# Substitutions in a Nanobody Designed Against a Relaxase Domain Protein

The target is a relaxase/mobilization nuclease domain-containing protein from Gammaproteobacteria.

Target sequence: MDYLLNKPDDTAQILQGDPRLSQSIADSLYFNNTYTAGCLSFEESDLPEIQKREIMARFEKAMFAGLEPEQYNIAWVQHTDKGRLELNFVIPNVEMTSGKRLQP

Starting nanobody, numbered sequentially along the chain: EVQLVESGGGLVQAGGSLRLSCAASGFTISDYVMTWYRQAPGKEREWVAAINPLGVTLYADSVKGRFTISRDNSKNTVYLQMNSLKPEDTAVYYCNVFMLPRGGPILNYWGQGTQVTVSS

In silico complex, binder last:
Amino acid sequence: MDYLLNKPDDTAQILQGDPRLSQSIADSLYFNNTYTAGCLSFEESDLPEIQKREIMARFEKAMFAGLEPEQYNIAWVQHTDKGRLELNFVIPNVEMTSGKRLQP
Amino acid sequence: EVQLVESGGGLVQAGGSLRLSCAASGFTISDYVMTWYRQAPGKEREWVAAINPLGVTLYADSVKGRFTISRDNSKNTVYLQMNSLKPEDTAVYYCNVFMLPRGGPILNYWGQGTQVTVSS
């Protein structure tokens, strides 16, 4: 988790969710492969905030198809340290209402 | 097939106005955030204005108060009204939409662009 947030020159920004909470949820799990992480990379250095929010919302709808928002946890952190926009996410691999494994 | 076609660019004196159009086909513009970007020679492409499905607009600080984004859903067309133009606004202007098809990658669609040149 530190690599998501510990970037020079304020080039990491939490956009949605709480990455420390997501890490804590994943750390509480006793099975293997406790989280899923990934990145949406863009050629552009930035996008308008309303466009970024649309992209994240549509990504979540596809990733968690068939689930209600209370059934999953996700955090999004923006990186710009390479001159291009990256939207990084972390997902604890647990279905939040049942405590069972979720494999997104 | 998704297509975006920009038009309305041209040469204009500083202080003048232009109205750009982006005719869209293959999707319904009111279902997506539609964004205008621009790129000056030797510079990175930058966003300038966006409109979401609810009609909420957002502007870059450099154009706020001078540019207005709007749309006509019956013509599936997005507009950029550019007033009080400055030489710094000289760029190719692009219309844009990002799409996330279910189960697929992010698809980023651009038009071919329309040149705006503002002379001093």

All structures and outcomes here are computational predictions, untested by experiment.

## 1. L58I

In the nanobody's CDR2, L58I leaves predicted binding about the same. Leu58 rests against the target's Pro48 and Glu49, where a loop runs into a helix, whereas isoleucine leans on the target's Ile50. One nonpolar contact apparently stands in for another, and the starting design remains the baseline.

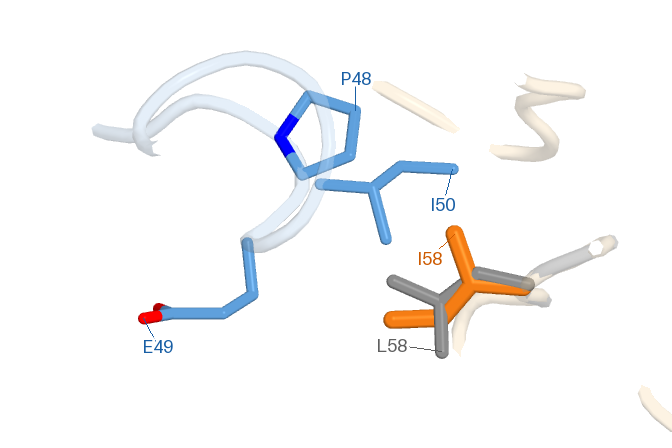
L58I beside the target's Pro48, Glu49 and Ile50, with the old side chain gray, the new one orange and target residues blue. Dashes in these pictures mark polar contacts in a single prediction; the discussion ignores those that don't recur across predictions.

## 2. V33F

The CDR1 variant V33F is expected to be a much weaker binder. Val33 fits against Ile50, Gln51 and Glu54 on the target helix, and its backbone hydrogen-bonds to Glu54. With phenylalanine, no reliable binding arrangement emerges, perhaps because the ring needs too much room. Valine stays.

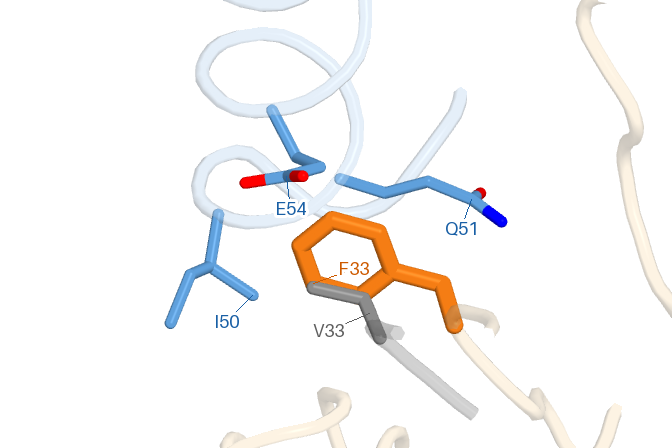
V33F with the target's Ile50, Gln51 and Glu54.

## 3. A50F

A50F, in CDR2, is predicted to bind far worse. The methyl group of the nanobody's Ala50 nestles against the target's Pro48 and Ile50. The variant cannot be placed on the target with confidence, suggesting that a ring overfills this space, and it is dropped.

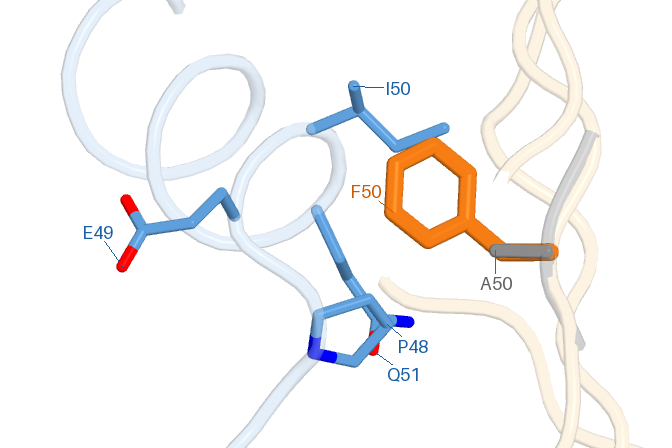
A50F laid onto the earlier design's pose, with the target's Pro48, Glu49, Ile50 and Gln51.

## 4. Y32N

Substituting Y32N in CDR1 is expected to reduce affinity sharply. Tyr32 lies against Arg58 of the target helix, while the asparagine variant yields no dependable complex. A small amide may be a poor replacement for the ring, either at the interface or in supporting CDR1. Tyrosine is retained.

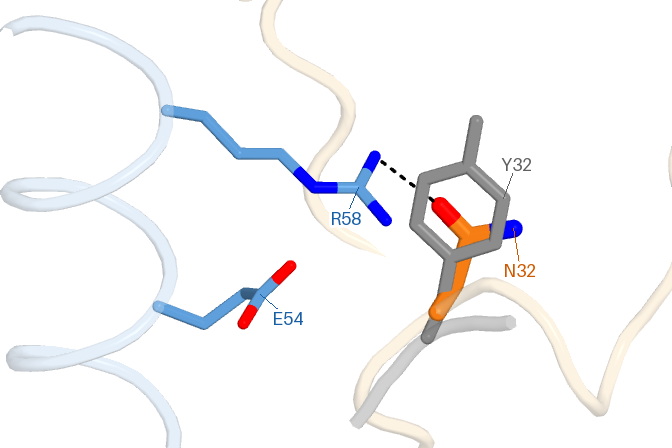
Y32N with the target's Glu54 and Arg58.

## 5. L58E

L58E, in CDR2, is expected to enhance affinity. Glutamate keeps leucine's contacts with the target's Pro48 and Glu49, reaches Ile50 as well, and hydrogen-bonds to the backbone of Glu49 and Ile50. Backbone NH groups at the start of a helix lack their usual partners, so a carboxylate probably suits this site despite the acidic Glu49 nearby.

The nanobody's framework Trp110 loses contact with the target's Glu44, but the variant becomes the new baseline.

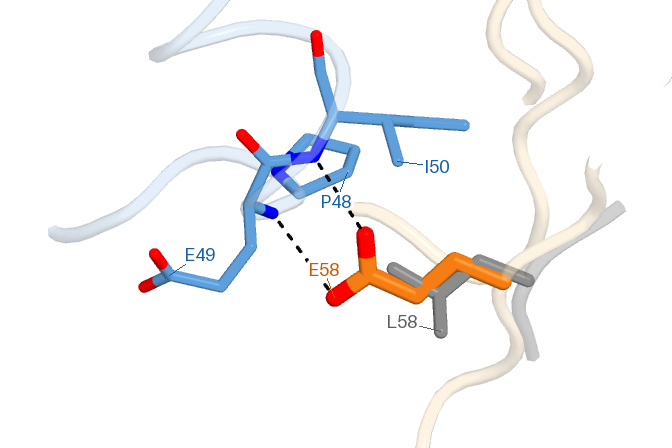
L58E with the target's Pro48, Glu49 and Ile50.

## 6. A50V

With A50V in CDR2, the nanobody is predicted to bind much worse than the baseline. Valine touches the same target residues as alanine, Pro48 and Ile50, but the backbone hydrogen bond from the nanobody's Val33 to the target's Glu54 disappears. Together with A50F, this suggests a space so tight that even modest extra bulk disturbs the fit. Alanine stays.

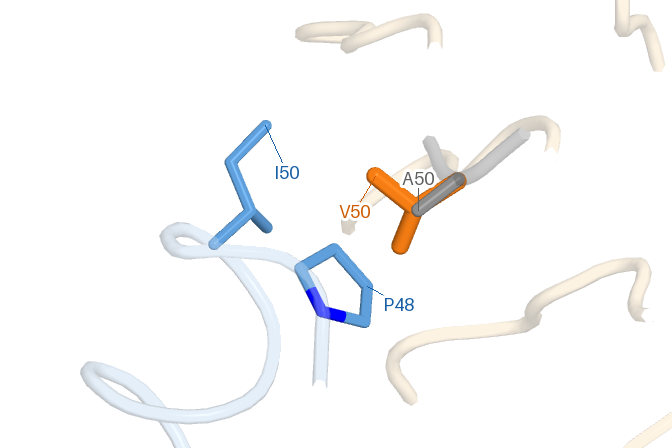
A50V with the target's Pro48 and Ile50.

## 7. E58R

The CDR2 charge reversal E58R is expected to reduce affinity greatly. Arginine forms a salt bridge with the target's Glu49 and still touches Ile50, but gives up the Pro48 contact and glutamate's backbone hydrogen bonds. A positive group is likely a poor match for the start of a helix, and pairing with a nearby acid does not appear to compensate. Glutamate is kept.

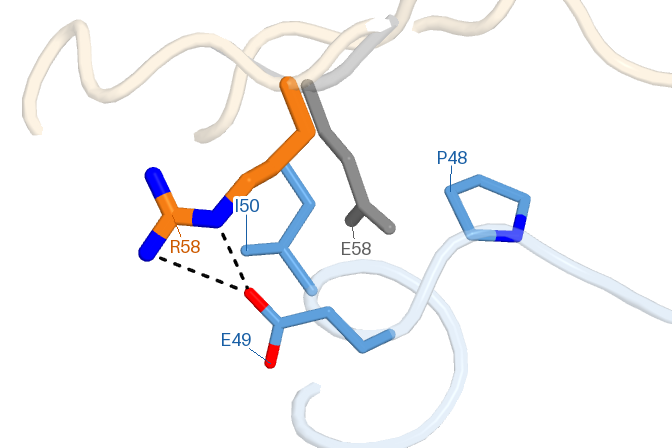
E58R with the target's Pro48, Glu49 and Ile50.

## 8. I51V

Predicted affinity is essentially unchanged by I51V in CDR2. The nanobody's Ile51 only grazes the target's Ile50, as does valine, so removing a carbon alters little at the interface. The baseline stands.

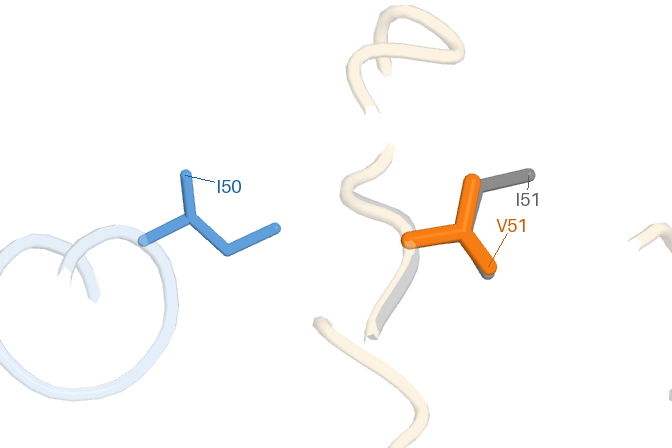
I51V with the target's Ile50.

## 9. D31N

The D31N variant, in CDR1, is predicted to bind about as well as the baseline. Asp31 hydrogen-bonds to the target's Arg58 through its own backbone, and asparagine does the same. The negative charge therefore seems dispensable, though the substitution is not carried forward.

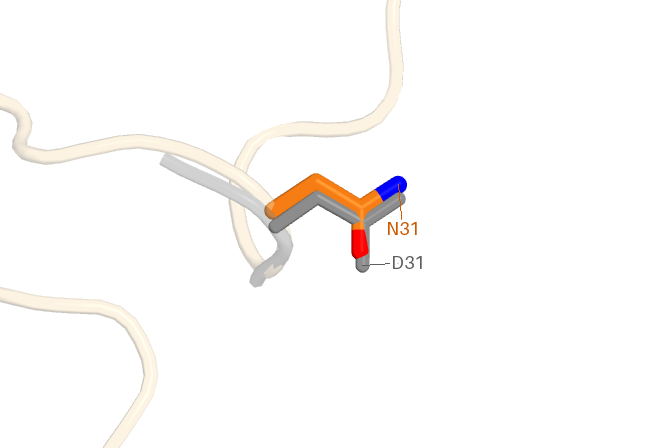
D31N, with no target residue close enough to be drawn.

## 10. L100Q

In CDR3, L100Q makes little difference to expected affinity. In the baseline, Leu100 sits against Arg58 and Phe59 of the target helix. Glutamine loses the Arg58 contact but still touches Phe59 and hydrogen-bonds to its backbone. The polar bond may offset the lost packing, and leucine remains.

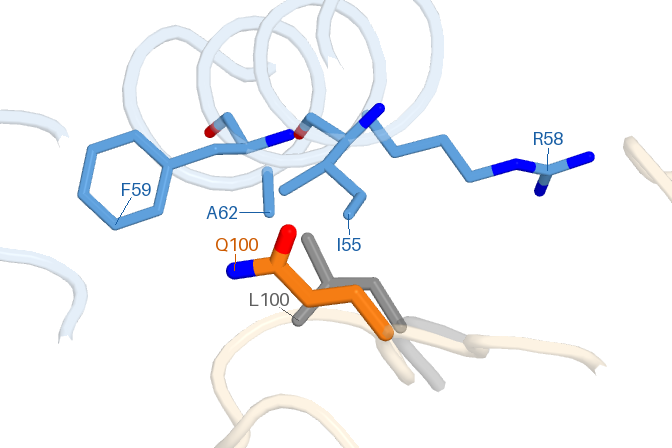
L100Q with the target's Ile55, Arg58, Phe59 and Ala62.

## 11. F98I

F98I, also in CDR3, is expected to be a stronger binder. Phe98 contacts the target's Phe42, Leu47, Gln51 and Ile55, a largely nonpolar patch spanning strand, loop and helix. Isoleucine keeps all of these except Phe42.

Elsewhere, the nanobody's Thr35, Tyr37 and Asn96 lose their hydrogen bonds to the target's Gln51, while its framework residues Tyr37 and Trp110 come to rest against the target's Glu44. The more compact side chain may let the surfaces settle together differently, although the contacts alone do not show why this is favorable. The variant, L58E+F98I, becomes the baseline.

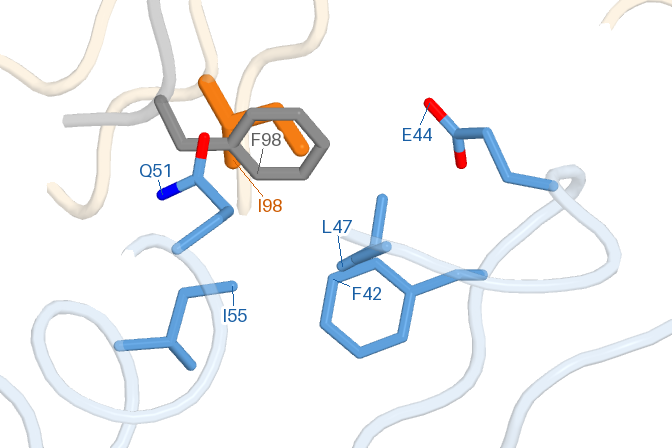
F98I with the target's Phe42, Glu44, Leu47, Gln51 and Ile55.

## 12. I98G

The CDR3 substitution I98G is predicted to make binding far worse. Where isoleucine covers the target's Leu47, Gln51 and Ile55, glycine merely brushes Gln51. Removing the side chain probably leaves a cavity and may loosen the loop. The position seems to need nonpolar bulk, and isoleucine stays.

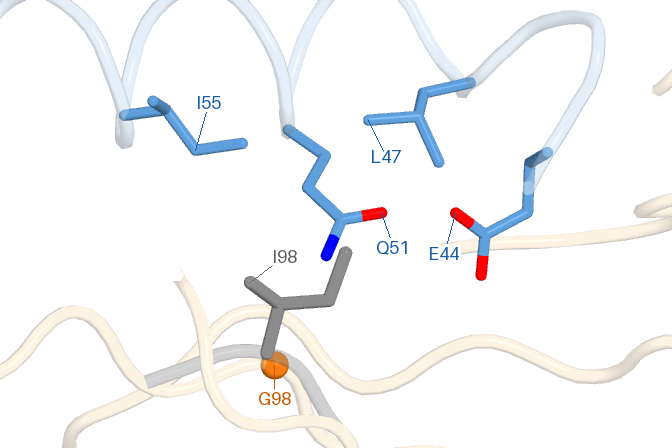
I98G with the target's Glu44, Leu47, Gln51 and Ile55.

## 13. D31E

No appreciable change in affinity is expected from D31E in CDR1. Glutamate preserves the hydrogen bond from the nanobody backbone to the target's Arg58. As with D31N, the side chain seems to matter little when the main chain makes the contact. The baseline keeps aspartate.

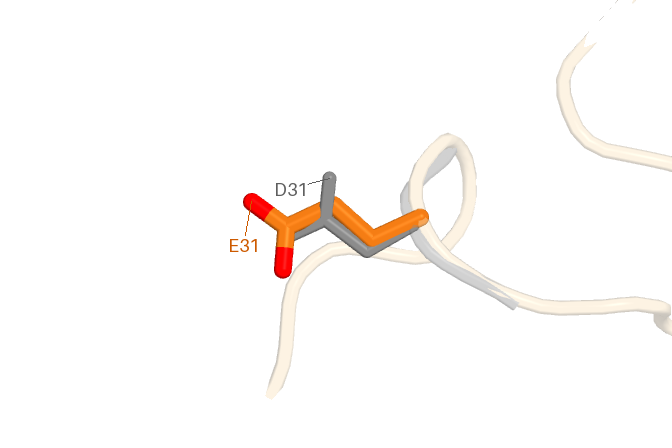
D31E, with no target residue near enough to be shown.

## 14. V33T

V33T, in CDR1, is expected to bind comparably to the baseline. Val33 now touches the target's Ile50, Gln51 and Glu54 without a hydrogen bond. Threonine keeps the packing against Gln51 and bonds to Glu54 through both backbone and side chain. The nanobody's Asn108 and Trp110 also pick up the target's Glu43, while its Ile98 loses Gln51.

These exchanges appear to cancel. Threonine shares valine's shape, so its tolerance, set against V33F, suggests that size matters more here than polarity. Valine is retained.

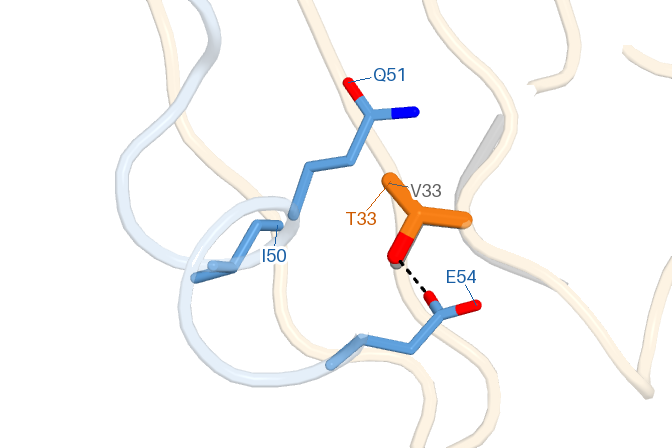
V33T with the target's Ile50, Gln51 and Glu54.

## 15. V56A

Shortening a CDR2 side chain with V56A leaves predicted binding roughly level. Both valine and alanine only skim the target's Ile50, so there is little contact to lose. The substitution is not adopted.

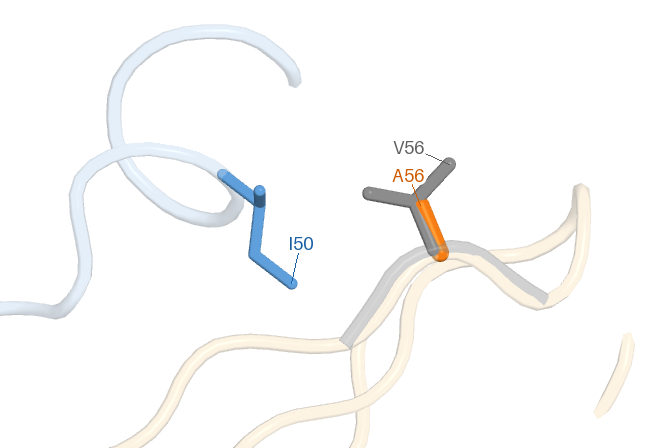
V56A with the target's Ile50.

## 16. Y32H

The CDR1 variant Y32H is predicted to bind neither noticeably better nor worse. Tyrosine lies against the target's Arg58, whereas histidine hardly reaches it. Close packing on Arg58 thus seems unnecessary, and its loss alone cannot explain Y32N. The ring shared by histidine and tyrosine may instead help shape CDR1. Tyrosine stays.

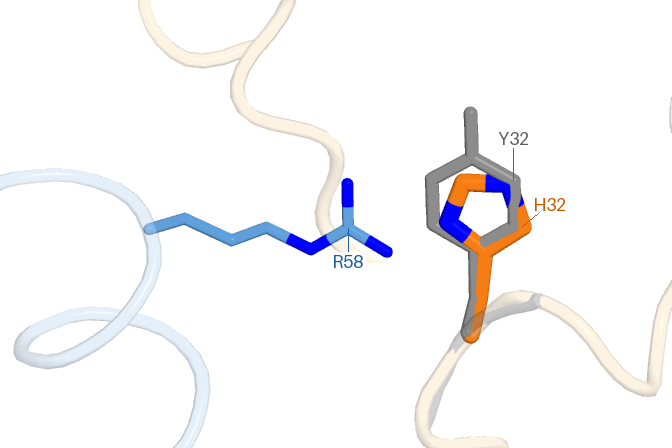
Y32H with the target's Arg58.

## 17. E58Y

E58Y, in CDR2, is expected to be a far weaker binder. Glutamate's packing on the target's Pro48, Glu49 and Ile50 and its backbone hydrogen bonds give way to a model with no trustworthy binding position. Leucine and isoleucine manage without those bonds, so the ring's bulk probably adds to the penalty. Glutamate is kept.

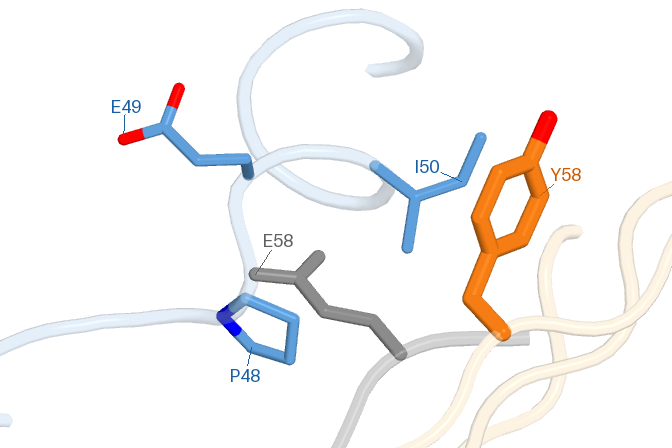
E58Y with the target's Pro48, Glu49 and Ile50.

## The resulting design and what the target favors

The best design is L58E+F98I. It is predicted to bind far better than the starting nanobody, with moderate confidence in the modelled interface.

Final sequence: EVQLVESGGGLVQAGGSLRLSCAASGFTISDYVMTWYRQAPGKEREWVAAINPLGVTEYADSVKGRFTISRDNSKNTVYLQMNSLKPEDTAVYYCNVIMLPRGGPILNYWGQGTQVTVSS

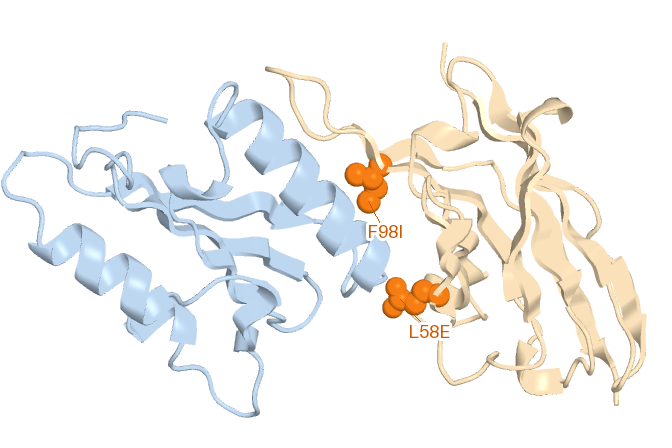
The whole final complex, with the target pale blue, the nanobody pale orange and the side chains that differ from the start as orange spheres.

The interface centers on the target's Leu47, Pro48 and the helix that follows. The predictions favor glutamate at nanobody position 58, bonding to the backbone at the start of that helix, and a compact hydrophobic side chain such as isoleucine at 98, covering the target's Leu47, Gln51 and Ile55. They also favor alanine at nanobody position 50, a small branched residue at 33 and a ring at 32.

Nanobody positions 31, 51, 56 and 100 tolerate the substitutions tried. The nanobody's Trp47, Ile106, Asn108 and Trp110, among others, also contact the target, but their importance is untested. On the nanobody, the predictions argue against added bulk at 50, phenylalanine at 33, asparagine at 32, glycine at 98, and tyrosine or arginine at 58, even though arginine offers a salt bridge.